# Designing a minibinder for a DUF1273 protein

An exposed protein edge poses a chemical problem: its backbone groups are already satisfied by water, so a binder must replace those hydrogen bonds while also burying nonpolar surface. The site considered here, on a DUF1273 domain-containing protein from Eubacteriales, combines strands, loops and a stretch of helix. All structures and binding effects below are computed, not measured, and may be mistaken.

Target sequence: MLCFFIGHRNATTQLMPRLESAIKKHICDYNVTDFVVGQYGAFDRMAARAVINAKKIYPGISLSILLPYHPAERKVYAPEGYDSTFYPPGMENVPHRFAISRANKYMIMHCDYLMAYAWQPGSNSKHLVEFARRHNIITTQLAKEQELLNAKA

Starting binder: NQEEIKKEIEKLLKELEEKGVEKDKEFKGYFEYLKEEFKKRKKGRINRFFLRIVKQFLKIFKEKQ

Structure prediction before any mutation:
Amino acid sequence: MLCFFIGHRNATTQLMPRLESAIKKHICDYNVTDFVVGQYGAFDRMAARAVINAKKIYPGISLSILLPYHPAERKVYAPEGYDSTFYPPGMENVPHRFAISRANKYMIMHCDYLMAYAWQPGSNSKHLVEFARRHNIITTQLAKEQELLNAKA
Amino acid sequence: NQEEIKKEIEKLLKELEEKGVEKDKEFKGYFEYLKEEFKKRKKGRINRFFLRIVKQFLKIFKEKQ
Repeated sequence: MLCFFIGHRNATTQLMPRLESAIKKHICDYNVTDFVVGQYGAFDRMAARAVINAKKIYPGISLSILLPYHPAERKVYAPEGYDSTFYPPGMENVPHRFAISRANKYMIMHCDYLMAYAWQPGSNSKHLVEFARRHNIITTQLAKEQELLNAKA
Repeated sequence: NQEEIKKEIEKLLKELEEKGVEKDKEFKGYFEYLKEEFKKRKKGRINRFFLRIVKQFLKIFKEKQ
């Protein structure tokens, strides 16, 4: 099973315990062995760190970094703690300004589980989670009720 | 097992090559990515997601023929 991550670039470290607990549940209860994470903002960095820490306990787990650009065009080395990189198919005709959004949508459509921290109205992360919901992607929302209520106010 | 996964990927990449993927301007770039990525991953553990991607790419290429 594969899990992908979408979340706010400005997530704070207070989220880390919820994120670690959800990752453990996906490994233990949902048989997730493969995690893919983007390169942008605090949520992606926290998710990568949490998966890297989980690999110390569950050595059969893999972490890949999502590449929106062909690695021959924009060379990216897998950072320490990652097992590999991943570049989606079908990107060759995508204008570069849309590449990140298209790569995220590819992962949403091809993951088994989505883990999200996306509650701010009008944000790209919120739009991507709404896209996932419309396509019946199994999604775990990490935002607390208080955060969701504040967004409505 | 890892050896079965690696052999299956080799078979799929060979089939793509035999079907002319390297002559197709739309598909050859991604085929080159898959070959280079497989070389890197073949030295270690290959996850089943990578196998799924190679299978999906072959399916897409066949549908365009």

The 65-residue binder meets the target through its second helix, its third helix and the loop between them. Each variant is compared with the working design, the best so far.

## The two contact helices

The first variant has aspartate in place of the binder's loop residue Glu26 and lysine in place of Glu37 in helix 2. Glu26 only grazes target Glu92 and Asn93, and Glu37 lies loosely by target Ser84 and Thr85. Predicted binding is greatly reduced, with no reliable bound arrangement. The charge reversal may matter, but such faint contacts explain little.

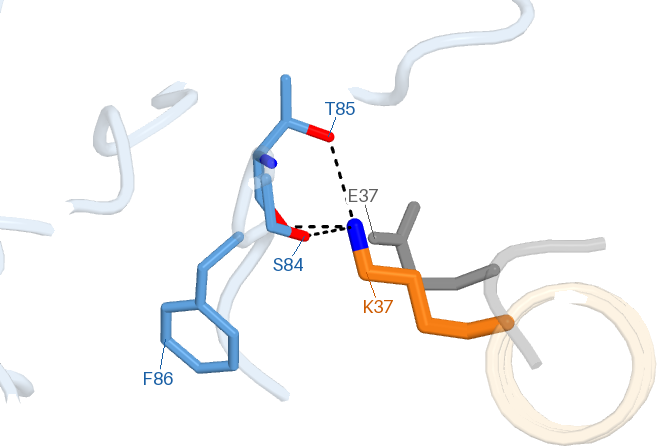
Lysine in place of Glu37 near target Ser84, Thr85 and Phe86, with the old side chain gray, the new one orange and the target blue. Each close-up shows one of several predicted models, with close polar atoms joined by dashes; the discussion ignores those that don't recur across predictions.

Next come tyrosine in place of Glu37 and methionine in place of Ile53, a helix 3 residue resting on target Phe86 and Tyr106. This pair is predicted to impair binding. Tyr37 hardly reaches the target, and Met53 keeps only Phe86. The binder's Arg41 also loses its hydrogen bonds to target Ser84 and the Thr85 backbone, so disruption along that strand is a possible cause.

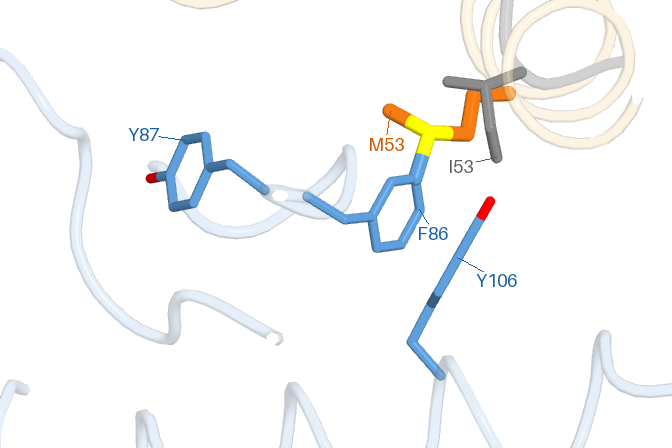
Methionine in place of Ile53, with target Phe86, Tyr87 and Tyr106.

Another variant puts threonine in place of Ile53, again against target Phe86 and Tyr106, and lysine in place of the binder's Ile60, which has no lasting target contact. It is more likely to bind, by the model, and becomes the working design. Thr53 touches only Phe86, Lys60 makes no steady contact, and binder Gln56 loses its hydrogen bond to target Tyr106. The contacts do not explain the gain, though a more polar exposed surface may suit the binder.

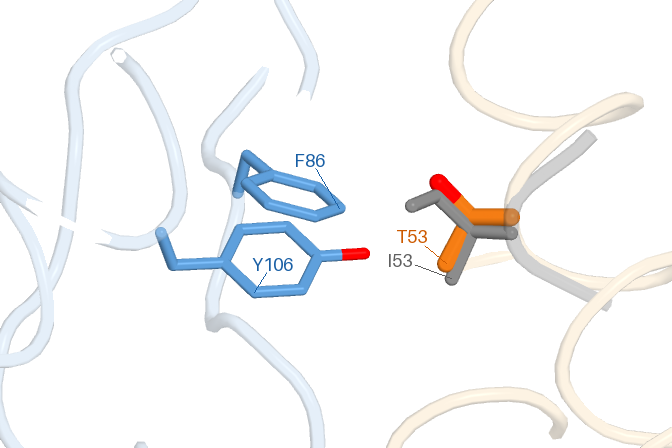
Threonine in place of Ile53, with target Phe86 and Tyr106.

## The surface around target Tyr87

Consider isoleucine in place of Tyr33 and histidine in place of Arg52. In helix 2, Tyr33 lies against target His70, Pro71 and Tyr87 and hydrogen-bonds to the Tyr87 backbone. In helix 3, Arg52 bonds to the target's His110 backbone and forms a salt bridge with its Asp112. The mutations are predicted to be strongly deleterious, and the model cannot place the binder with confidence. Isoleucine lacks tyrosine's ring and hydroxyl, but either mutation could be responsible.

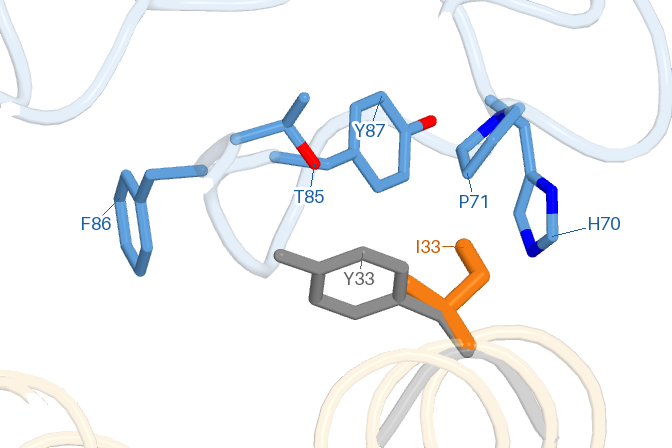
Isoleucine in place of Tyr33, overlaid on the earlier pose, with target His70, Pro71, Thr85, Phe86 and Tyr87.

The next variant carries methionine in place of Tyr30 and histidine in place of Arg45. Tyr30, in helix 2, covers target Tyr87, Pro88 and Pro89 and bonds to the Tyr87 backbone; Arg45, in the loop, contacts target Gly60 and bonds to its backbone. Predicted binding is sharply reduced. Met30 retains only Tyr87 packing, and His45 merely brushes the target. Binder Tyr33 and Glu37 gain bonds to target Thr85, but contacts with target His70 and Asp112 disappear. Aromatic rings stack well on prolines, which may be part of what methionine lacks.

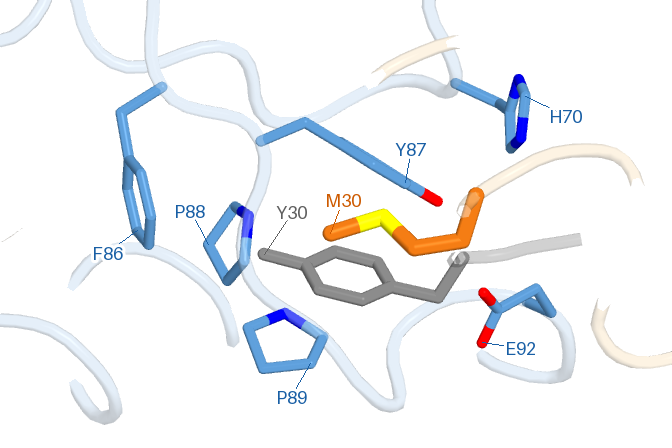
Methionine in place of Tyr30, with target His70, Phe86, Tyr87, Pro88, Pro89 and Glu92.

Leucine in place of Tyr33 alters only the residue spanning target His70, Pro71 and Tyr87. The variant is far less likely to bind, by the model, and has no dependable pose. Hydrophobicity alone apparently cannot substitute for a flat ring whose hydroxyl can reach the target backbone.

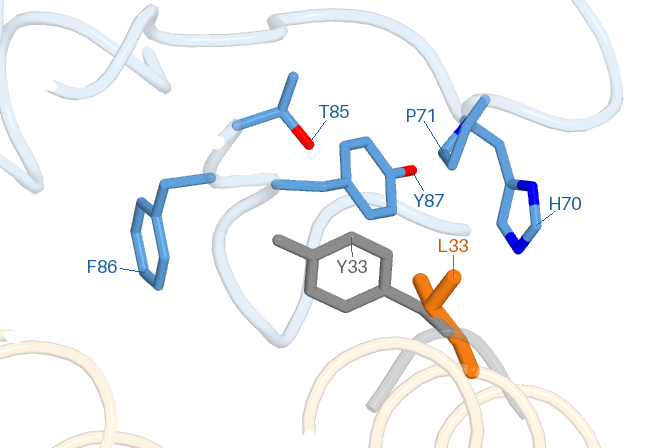
Leucine in place of Tyr33, with target His70, Pro71, Thr85, Phe86 and Tyr87.

## The strand edge and the neighboring helix

Farther along helix 2, tyrosine in place of Arg41 changes a residue that lies on target Ser84 and hydrogen-bonds to it and to the Thr85 backbone. The mutation is predicted to be beneficial and is carried forward. Tyr41 keeps both Ser84 interactions, while binder Glu37 and Tyr33 now bond to the Thr85 backbone and Tyr33 adds packing on target Phe86. The stiffer side chain may seat the helix better along the strand, outweighing the loss of Arg52's salt bridge to target Asp112.

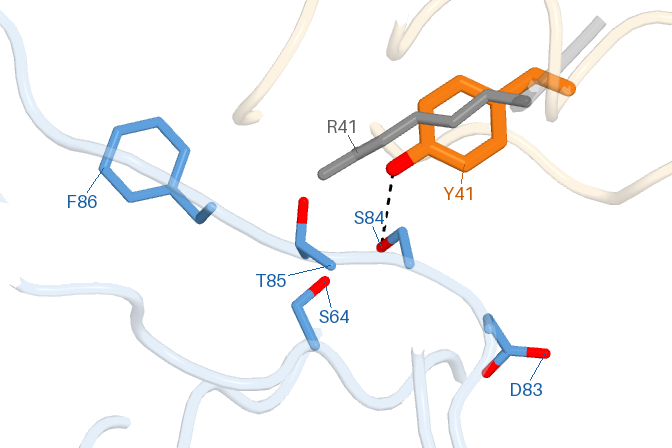
Tyrosine in place of Arg41, with target Ser64, Asp83, Ser84, Thr85 and Phe86.

In helix 3, glutamate in place of Gln56 adds a charge to a residue that now just skims target Tyr106 and His110. Predicted binding is essentially unchanged, and Gln56 stays. Glu56 is equally peripheral, probably leaving its charge in water. Binder Arg45 loses its bond to target Gly60 without evident cost.

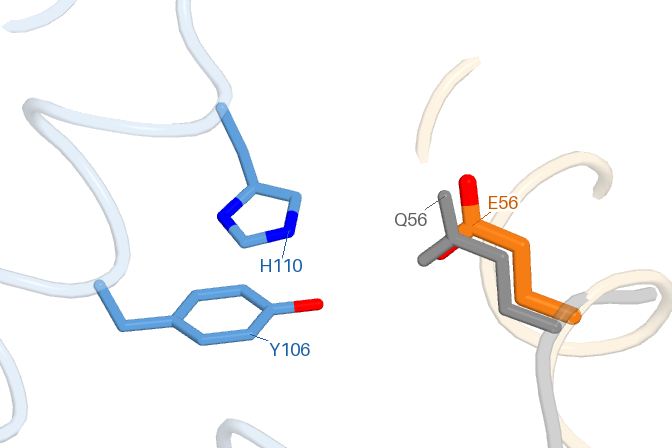
Glutamate in place of Gln56, with target Tyr106 and His110.

## Along helix 2

Valine in place of Tyr30 and leucine in place of Tyr33 remove both rings flanking target Tyr87, each of which bonds to its backbone. Together they are predicted to impair binding severely, leaving no credible complex. Leu33 was already very damaging alone, so valine's share is unknown.

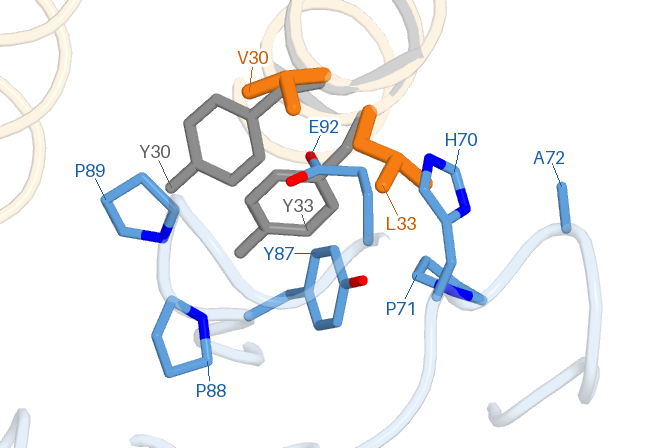
Valine in place of Tyr30 and leucine in place of Tyr33, overlaid on the earlier pose, with target His70, Pro71, Ala72, Tyr87, Pro88, Pro89 and Glu92.

Serine in place of Glu36 shortens a side chain with no persistent target contact. This is predicted to be neutral and is not retained. Ser36 also stays clear of the target, the likely reason for the tolerance, although binder Tyr41 loses its hydrogen bond to target Ser84.

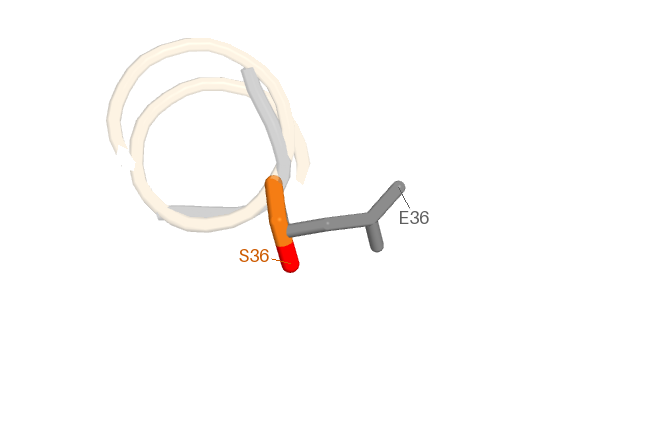
Serine in place of Glu36, with no target residue near enough to draw.

Now take alanine in place of Tyr33 and methionine in place of Arg52. Tyr33 contacts target His70, Pro71, Phe86 and Tyr87 and bonds to the Thr85 and Tyr87 backbones, while Arg52 bonds to the target's His110 backbone. By the model, this variant is much less likely to bind. No trustworthy pose emerges, plausibly because a methyl group leaves most of the ring's space empty.

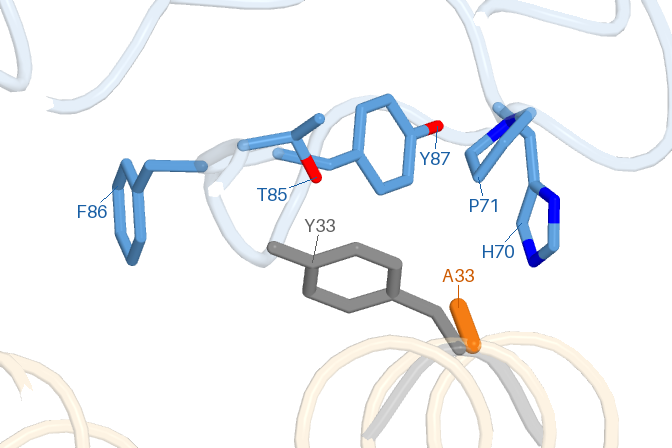
Alanine in place of Tyr33, overlaid on the earlier pose, with target His70, Pro71, Thr85, Phe86 and Tyr87.

The same contacts are at stake with valine in place of Tyr33 and aspartate in place of Arg52. Predicted binding is drastically reduced, and the binder's placement is again uncertain. Aspartate could be repelled by target Asp112, but the missing tyrosine is the feature these collapses share.

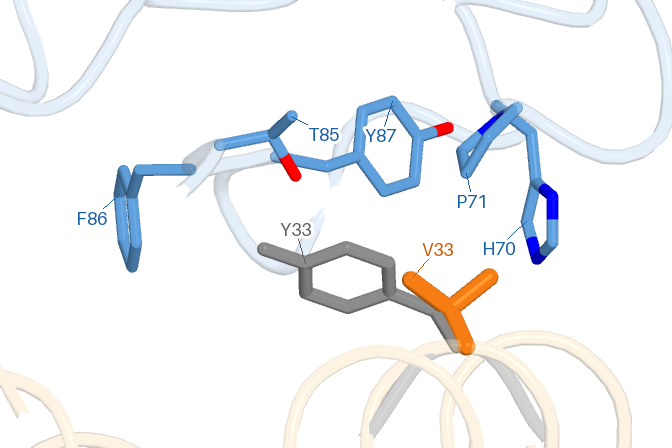
Valine in place of Tyr33, overlaid on the earlier pose, with target His70, Pro71, Thr85, Phe86 and Tyr87.

## The connecting loop and its surroundings

Tyrosine in place of Arg45, the partner of target Gly60, comes with methionine in place of Phe49, a helix 3 residue nestled against target Leu2, Phe86 and Met107. The combination is predicted to be deleterious. Tyr45 lies on target Gly60 and Ser62 without a hydrogen bond, and Met49 keeps its neighbors and adds target His110. Binder Thr53 reaches target Pro89, but Tyr41 and Arg52 lose their hydrogen bonds. Broader packing may not repay the lost polar contacts and rigid ring.

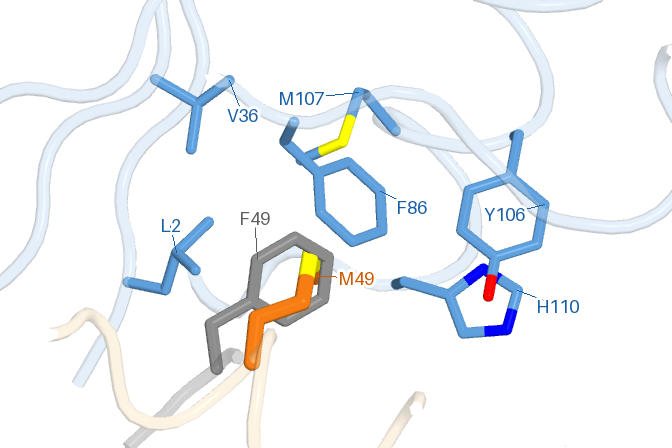
Methionine in place of Phe49, with target Leu2, Val36, Phe86, Tyr106, Met107 and His110.

Another pairing is glutamine in place of Asn47 and histidine in place of Arg52. The loop residue Asn47 touches target Asp34 and bonds to target Ser64, and Arg52 bonds to the target's His110 backbone. Predicted binding is improved, and both mutations enter the working design. Gln47 keeps those contacts, adds packing on target Ser62 and bonds to the target's Phe35 and Ser62 backbones. The binder's own backbone gains bonds from Arg45 to target Ser62 and Asp83, and from Phe49 to target Asp34. His52 has no steady contact, so the longer amide's reach is the likelier cause, though it is not tested alone.

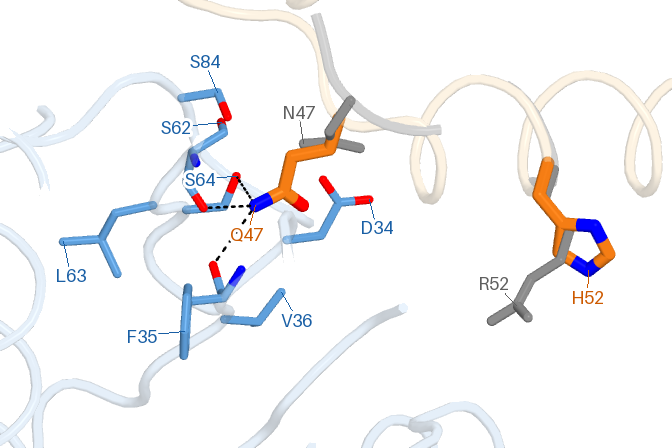
Glutamine in place of Asn47 and histidine in place of Arg52, with target Asp34, Phe35, Val36, Ser62, Leu63, Ser64 and Ser84.

Just before the loop, tyrosine in place of Glu37 replaces a residue that now rests on target Thr85 and bonds to its side chain and backbone. The variant is less likely to bind, by the model, and is set aside. Tyr37 shifts to packing and bonding with target Ser84. Binder Tyr33 loses its bond to target Thr85, and Arg45 loses those to target Gly60 and Ser62, despite other new Ser62 contacts. A carboxylate probably fits this polar edge better than a bulky ring.

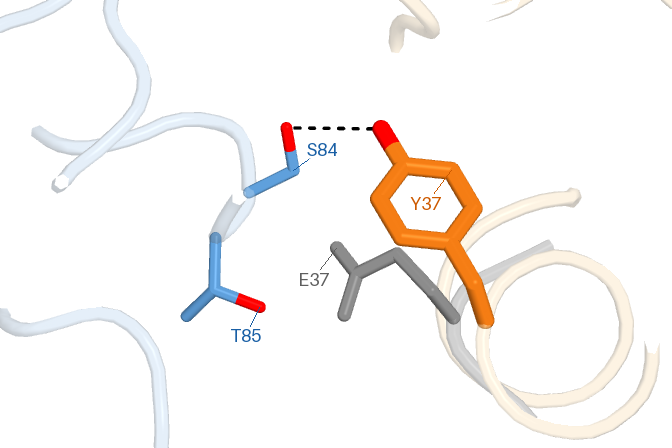
Tyrosine in place of Glu37, with target Ser84 and Thr85.

Proline in place of Glu26, which grazes target Glu92, is combined with valine in place of Arg45, which bonds to target Gly60 and, through its own backbone, to target Ser62 and Asp83. These mutations are predicted to impair binding greatly. Pro26 remains marginal, Val45 scarcely meets Gly60, and binder Gln47 loses its bonds to the target's Phe35 and Ser62 backbones. Branched valine may distort the loop, although proline's constraint could also contribute.

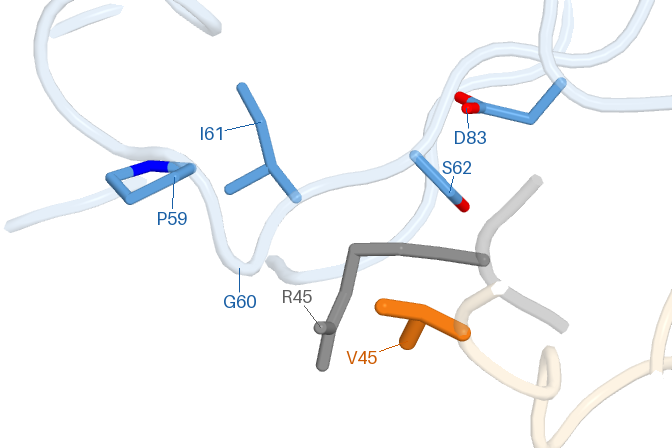
Valine in place of Arg45, with target Pro59, Gly60, Ile61, Ser62 and Asp83.

## What the site asks of a binder

The best design carries Tyr41, Gln47, His52, Thr53 and Lys60. Its interface is modelled with confidence, and it is predicted to bind far better than the starting binder.

Final binder: NQEEIKKEIEKLLKELEEKGVEKDKEFKGYFEYLKEEFKKYKKGRIQRFFLHTVKQFLKKFKEKQ

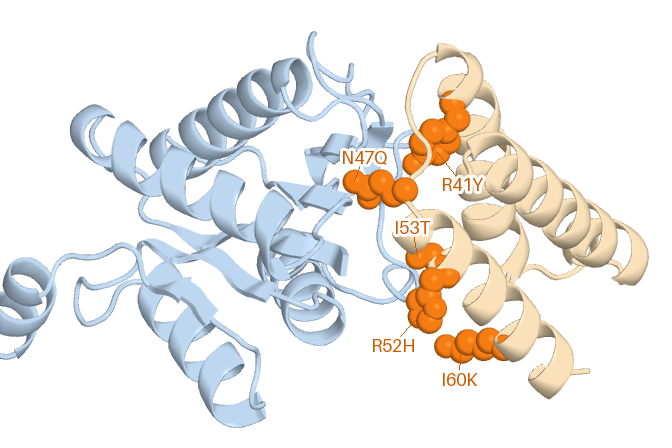
The whole final complex, with the target pale blue, the binder pale orange and the side chains that differ from the start as orange spheres.

The predictions favor tyrosines at binder positions 30 and 33, covering the surface around target Tyr87 while bonding to its backbone; the evidence is firmest for Tyr33. Along target Ser84 and Thr85, they favor glutamate at 37 and tyrosine at 41. In the loop, Arg45 and Gln47 supply long polar side chains that reach the target's backbone, and Phe49 offers a ring to target Leu2, Phe86 and Met107, although none of these three is tested alone.

Binder positions 36 and 56 tolerate the polar mutations tried, and neither arginine at 52 nor isoleucine at 53 appears essential. The predictions argue against aliphatic replacements for Tyr30 and Tyr33, a bulky ring at 37, and changes that pull the loop away from the target's strands.